# Side-chain swaps in a nanobody against thioredoxin

The target is thioredoxin from unclassified Enterobacteriaceae.

Target sequence: MQHQNNVIINLNNKNFQNEIKKNNLVLVDFWAEWCNPCKIFSKVLEEVFHKYENIIFTKLNIEKYKIIAEEYNIRSIPTILLFKNGNIIDKIIGSINKTQLENFLNKNLK

Starting nanobody, numbered sequentially along the chain: QVQLVESGGGLVQTGDSLRLSCAASGRTFSISSMGWFRQAPGKERELVAAIFLSSGTTYYADFAKGRFTISRDNAKNMLYLRMSSLKPEDTAVYYCAALTYTDRGPFVSLEQYWGQGTQVTVSS

Folding the sequences together gives this model.
Amino acid sequence: MQHQNNVIINLNNKNFQNEIKKNNLVLVDFWAEWCNPCKIFSKVLEEVFHKYENIIFTKLNIEKYKIIAEEYNIRSIPTILLFKNGNIIDKIIGSINKTQLENFLNKNLK
Amino acid sequence: QVQLVESGGGLVQTGDSLRLSCAASGRTFSISSMGWFRQAPGKERELVAAIFLSSGTTYYADFAKGRFTISRDNAKNMLYLRMSSLKPEDTAVYYCAALTYTDRGPFVSLEQYWGQGTQVTVSS
Repeated sequence: MQHQNNVIINLNNKNFQNEIKKNNLVLVDFWAEWCNPCKIFSKVLEEVFHKYENIIFTKLNIEKYKIIAEEYNIRSIPTILLFKNGNIIDKIIGSINKTQLENFLNKNLK
Repeated sequence: QVQLVESGGGLVQTGDSLRLSCAASGRTFSISSMGWFRQAPGKERELVAAIFLSSGTTYYADFAKGRFTISRDNAKNMLYLRMSSLKPEDTAVYYCAALTYTDRGPFVSLEQYWGQGTQVTVSS
């Protein structure tokens, strides 16, 4: 059985623009290693992403890629940005639970 | 707030070594990570190396691996970058950076700090 894009992509300087410009919904989770609420949300993300094969799930480490975080004015983490065709279409700040994440995604698939 | 002051830049020759220093002052106990970035003329600023203060874990850009070493003296609030086997393409302004955080429960608030930079020029 083939696997689809069933991974969460680690974004970097080389792939960030290419990923967010795709026609798919692209979720970017801005995070840092020391951030406890980011770890909580990361677990939620791992539980949910398999259900949404049409959504590209990504993470961006704000300490490694401080310039990108600055460009998007990331002033708190976790920050979840939802992109389509390179444009931010929705945003959540802070760790959310599974139901909240599913509602957020479903709202934006319509 | 945090203040960062870089030093140790200069003109060197290909193959030389150089150590950059960054003195941090102010609310340094809230720093979560520090790092070195560089910007060559006409290029975007890029990460060179970072150190995560809680774990001591280090990270290096590919071009820096094997040639550069980031280290910190916690007692002196100093960050260092030891650069060896320098090449002309390492010519850039090198910036010290720090990230601080405040725990807000479901999220943490961030503040980013940059030094003014120190020039490194590597001649052939």

All structures and outcomes here come from computation, and no affinity has been measured.

## F52Y and P106D

Q: What do F52Y in CDR2 and P106D in CDR3 do to the starting design?

A: The pair is predicted to be neutral, so the start remains the running best. Phe52 lies against target Glu63 and Lys64, whereas tyrosine keeps only Glu63. Asp106 preserves proline's hydrogen bond to target Ser95, which joins the two backbones and needs no particular side-chain group.

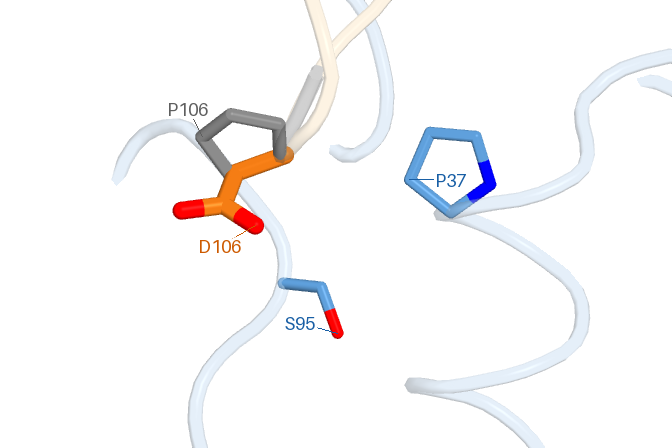
P106D near target Pro37 and Ser95, with the old side chain gray, the new one orange and target residues blue. The close-ups each come from a single predicted structure, whose polar contacts are dashed; the text goes by what most predictions agree on, which may be fewer bonds.

## F52L, L99G and F107K

Q: How does F52L fare alongside the CDR3 swaps L99G and F107K?

A: The modelled interaction gets stronger, and this mutant becomes the running best. Leu52 retains target Glu63 but loses Lys64. Leu99 only grazes target Trp34, Ile62, Glu63 and Lys66, and glycine grazes just the last. Lys107 keeps phenylalanine's contact with target Ser76 but gives up Ile93. Nearby, binder Val108 and Leu110 lose packing against target Ile77 and Ile62, respectively. These losses do not explain the gain, and no swap can be credited alone.

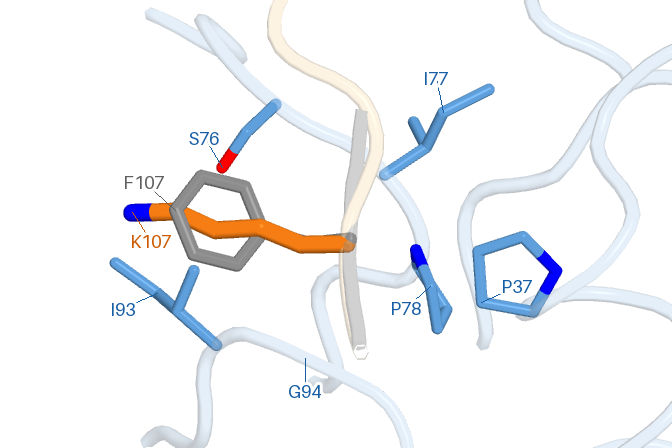
F107K with target Ser76, Ile77 and Ile93.

## S33R and L52V

Q: What follows from S33R in CDR1 together with L52V?

A: The calculation disfavors the pair. Arg33 replaces serine's hydrogen bond to target Glu63 with a salt bridge, but also brings positive charge close to target Lys66. The shorter Val52 no longer reaches Glu63, and binder Gln112 stops packing against Lys66. Repulsion or lost packing may outweigh the salt bridge.

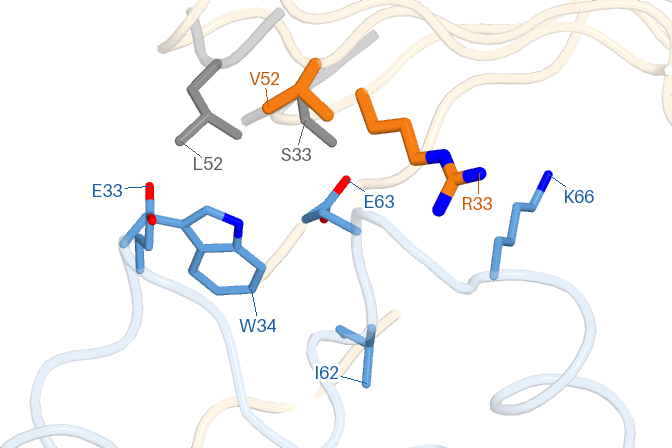
S33R and L52V with target Glu63 and Lys66.

## G99V, Y101D and K107D

Q: How does CDR3 respond to G99V, Y101D and K107D?

A: This mutant is computed to be very unfavorable, and its placement on the target is uncertain. In the running best, Tyr101 rests on target Trp34 and Lys107 on Ser76. Aspartates remove an aromatic ring and reverse a charge, while valine adds branching at position 99. Any of these could contribute.

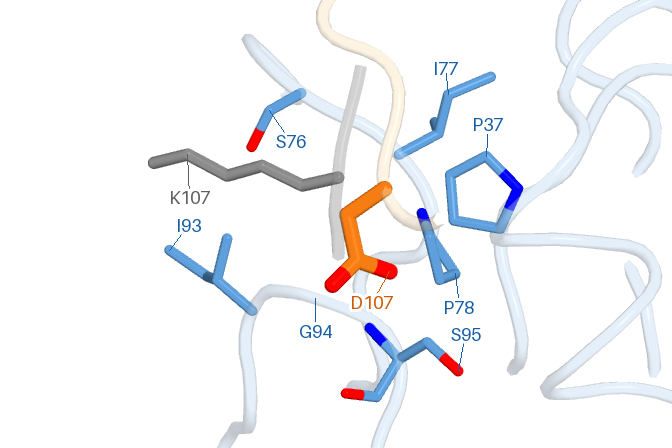
K107D overlaid on the earlier pose, near target Ser76 and Ile93.

## S32Y, A97W and Y101I

Q: What about S32Y in CDR1 with A97W and Y101I in CDR3?

A: The modelled interaction gets much weaker, with no reliable binding geometry. Ser32 skims target Trp34 and Glu63, and Ala97 sits against target Lys66. Large rings might crowd both spots, while Ile101 lacks the flat face that tyrosine offers Trp34.

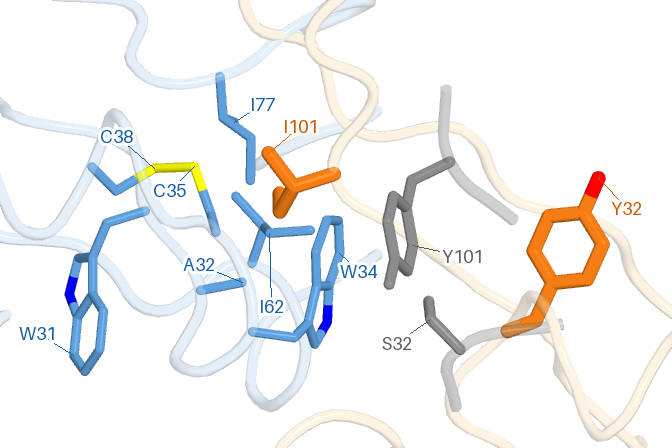
Y101I and S32Y overlaid on the earlier pose, near target Trp34 and Ile62.

## Y101Q and P106E

Q: What happens with Y101Q and P106E in CDR3?

A: The swaps are predicted to be strongly deleterious, leaving the complex poorly defined. Aspartate at 106 was tolerated earlier, so the greater suspicion falls on replacing the ring beside target Trp34 with a polar amide, though neither swap is isolated.

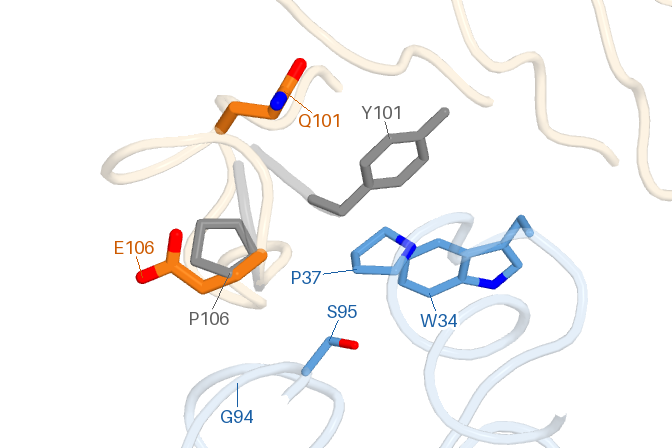
P106E and Y101Q with target Trp34, Pro37 and Ser95.

## V108P and S109D

Q: How do the CDR3 neighbors V108P and S109D fare?

A: They are heavily disfavored by the calculation, which finds no dependable pose. Val108 nestles against target Trp34, Cys35 and Pro37 and forms a backbone hydrogen bond with Ile77. Proline has no backbone NH and could disrupt that pairing. Ser109 only brushes target Arg75 and Ser76, so aspartate's role is unclear.

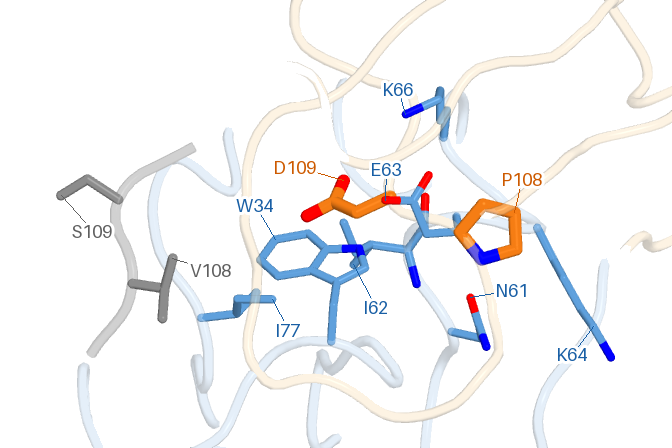
V108P and S109D overlaid on the earlier pose, near target Trp34 and Ile77.

## Y101E and V108M

Q: What is the effect of Y101E with V108M?

A: The modelled interaction weakens sharply, and the binder's position becomes uncertain. Both original residues contact target Trp34. Glutamate puts charge where a ring was, and methionine, although hydrophobic, may be too long for valine's niche.

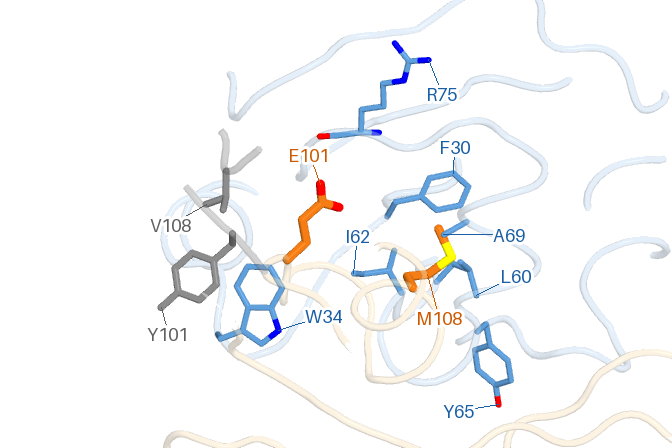
V108M and Y101E overlaid on the earlier pose, near target Trp34 and Ile62.

## S33T, P106L and L110P

Q: What comes of S33T in CDR1 plus P106L and L110P in CDR3?

A: The combination is computed to be highly unfavorable, without a trustworthy pose. Leu110 lies against target Trp34, Arg75, Ser76 and Ile77, and pairs its backbone with Arg75. Proline could spoil both packing and pairing. Thr33 and Leu106 also alter residues that hydrogen-bond to the target, so the cause stays open.

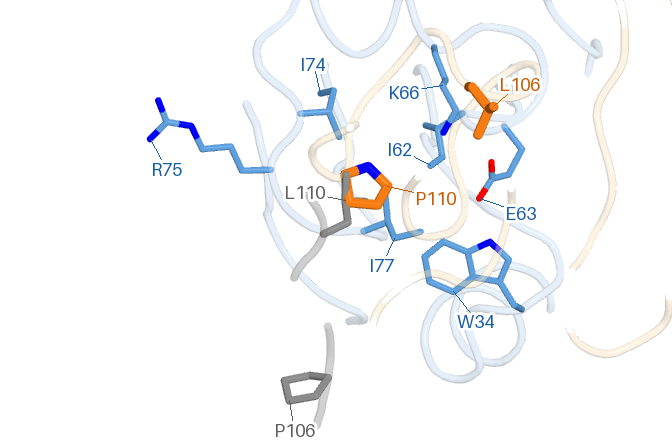
L110P and P106L overlaid on the earlier pose, near target Trp34, Arg75 and Ile77.

## S32Y and G99A

Q: How does S32Y behave when paired with G99A?

A: A large deleterious effect is predicted, and no clear pose emerges. Alanine adds only a methyl group where the starting design held leucine. Bulky Tyr32, in place of a serine close to target Trp34 and Glu63, is the likelier cause.

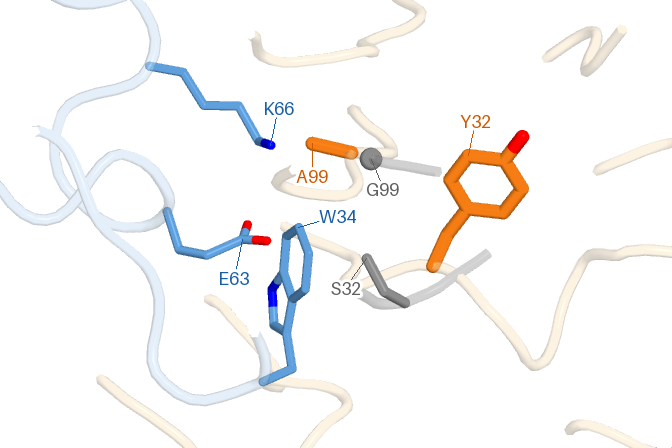
G99A and S32Y overlaid on the earlier pose, near target Trp34, Glu63 and Lys66.

## K107F

Q: What does K107F, a return to the starting residue, do alone?

A: The modelled interaction gets far weaker, and the pose becomes unreliable. Lysine is thus preferred beside target Ser76 when the binder has Leu52 and Gly99. The contacts do not say why, since phenylalanine packed against both Ser76 and Ile93 in the starting design.

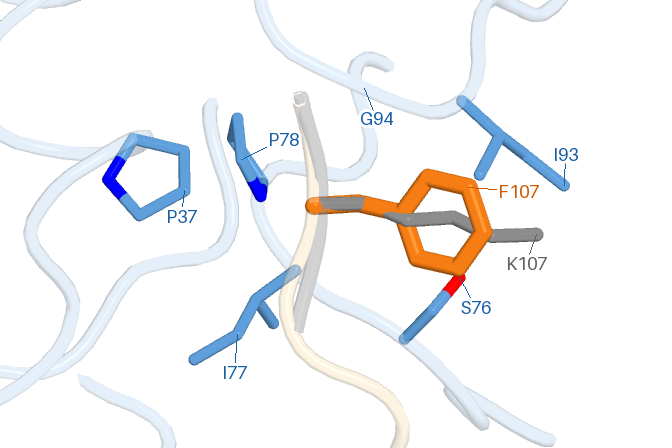
K107F with target Ser76, Ile77 and Ile93.

## G99L and P106N

Q: What results from G99L and P106N in CDR3?

A: The calculation strongly favors this mutant, which becomes the running best. The restored Leu99 lightly touches target Ile62 and Glu63 as well as Lys66, and Asn106 keeps the backbone bond to Ser95. In CDR1, Ser32 gains a hydrogen bond to target Glu63 and Ser33 gains one to Lys66, while binder Arg45, Lys107 and Gln112 lose packing. The binder may be settling in a way that suits its serines, but the two swaps cannot be separated.

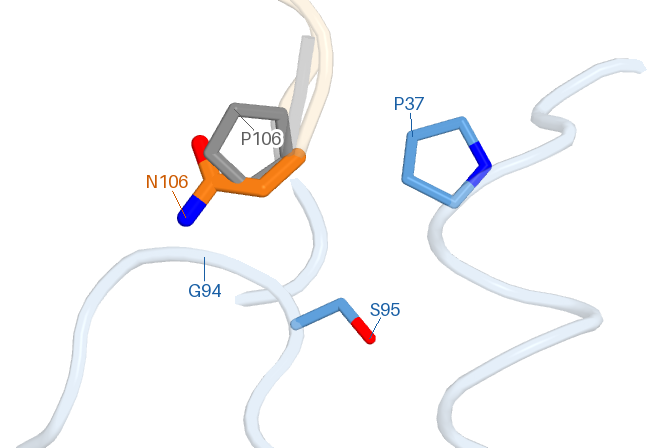
P106N with target Pro37, Gly94 and Ser95.

## L52D and L110Q

Q: How do L52D in CDR2 and L110Q in CDR3 compare with the leucines?

A: They are computed to be much less favorable, with no convincing pose. Leu52 now touches target Glu33 and Glu63, which could repel aspartate. Gln110 puts a polar group where leucine covers target Trp34 and Ile77.

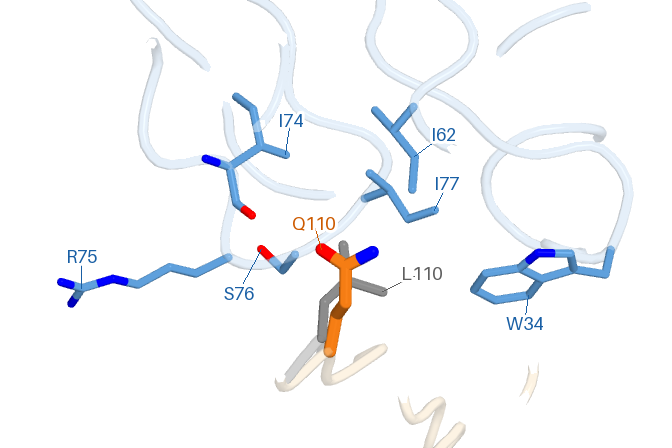
L110Q overlaid on the earlier pose, near target Trp34, Arg75 and Ile77.

## N106S and L110K

Q: What do N106S and L110K do to CDR3?

A: The pair is predicted to be very deleterious, and the binder docks differently. Ser106 loses the bond to target Ser95. Lys110 forms a salt bridge with target Glu33, abandoning leucine's packing and its backbone bond to Arg75. The charge pair appears to be a poor substitute.

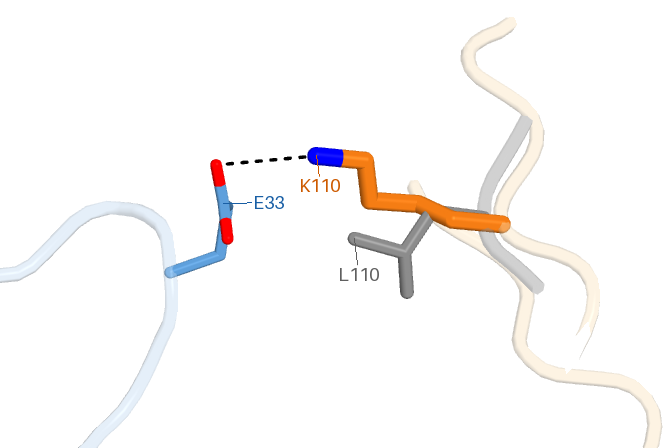
L110K with target Glu33, the old binder overlaid on the new pose.

## S32N

Q: What does S32N in CDR1 do by itself?

A: The modelled interaction gets much weaker. Asparagine still touches target Trp34 but loses serine's hydrogen bond to Glu63. A short hydroxyl side chain seems to fit this spot better than a longer amide.

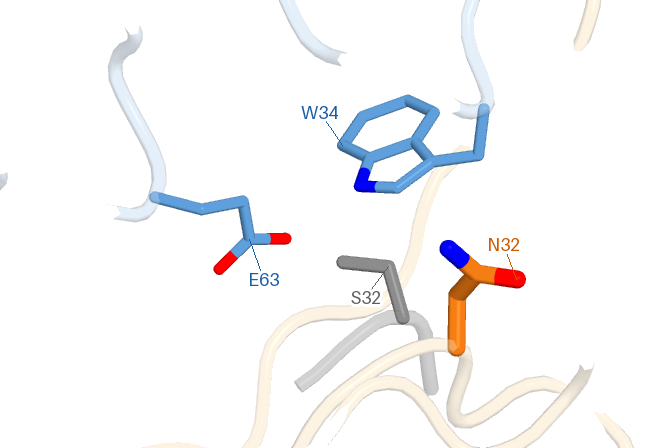
S32N with target Trp34 and Glu63.

## S32T, Y59F and V108E

Q: What happens when S32T, Y59F and V108E alter all three CDRs?

A: This mutant is strongly disfavored by the calculation and adopts another pose. Thr32 touches target Glu63 without hydrogen-bonding to it. In CDR2, Phe59 trades target Glu63 and Lys64 for Cys35 and Ile77. Glu108 leaves Trp34, Pro37 and Ile77 to hydrogen-bond with target Tyr65, perhaps because charge suits valine's hydrophobic niche poorly.

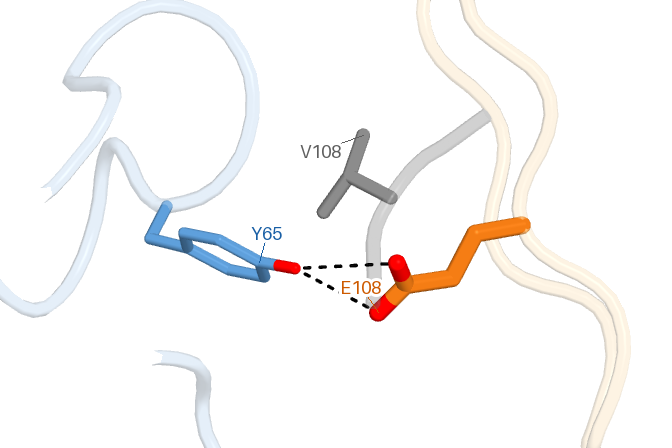
V108E with target Tyr65, the old binder overlaid on the new pose.

## S55N

Q: What is the effect of S55N in CDR2?

A: It is predicted to be beneficial, and this mutant becomes the running best. Neither serine nor asparagine makes a lasting contact with the target, so the contacts leave the gain unexplained.

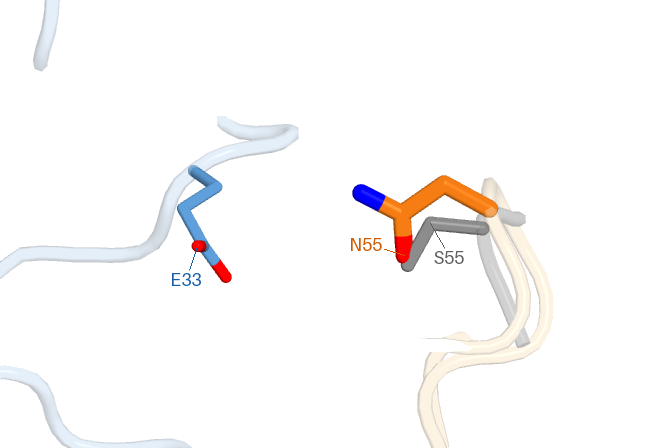
S55N with target Glu33.

## The resulting design

The best design overall carries F52L, S55N, P106N and F107K, with Leu99 restored. Its modelled interaction is much stronger than the start's, and its interface is predicted with confidence.

Final sequence: QVQLVESGGGLVQTGDSLRLSCAASGRTFSISSMGWFRQAPGKERELVAAILLSNGTTYYADFAKGRFTISRDNAKNMLYLRMSSLKPEDTAVYYCAALTYTDRGNKVSLEQYWGQGTQVTVSS

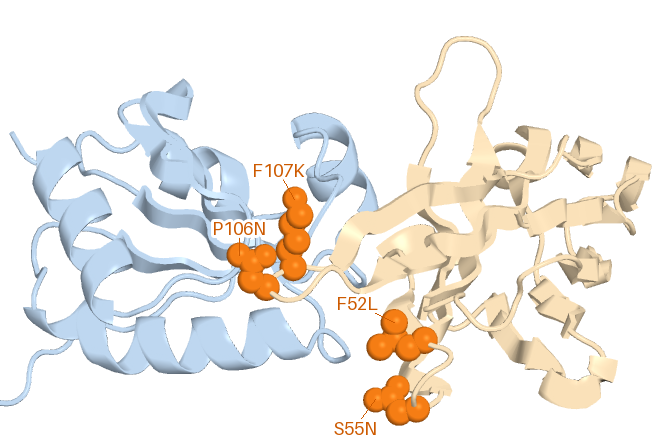
The final complex, with the target pale blue, the binder pale orange and side chains that differ from the start as orange spheres.

## What this target wants

The predictions favor hydrophobic cover around target Trp34, supplied by the binder's aromatic Tyr101 and aliphatic Val108 and Leu110. Binder positions 106, 108 and 110 also pair their backbones with target Ser95, Ile77 and Arg75, and in the final model Asn106 adds a further hydrogen bond to the Ser95 backbone.

At target Glu63 and Lys66, the models prefer the small hydroxyl side chains of binder Ser32 and Ser33. Binder Leu52 and Tyr59 pack against Glu63, and framework Phe37 against Lys66 and Ile67. Lys107 and Asn55 are favored for reasons the contacts do not reveal.

The calculations argue against larger residues at binder position 32, arginine at 33, losing the ring at 101, and proline or polar side chains at 108 and 110. Apart from S32N, these warnings come from combined swaps and remain inferences.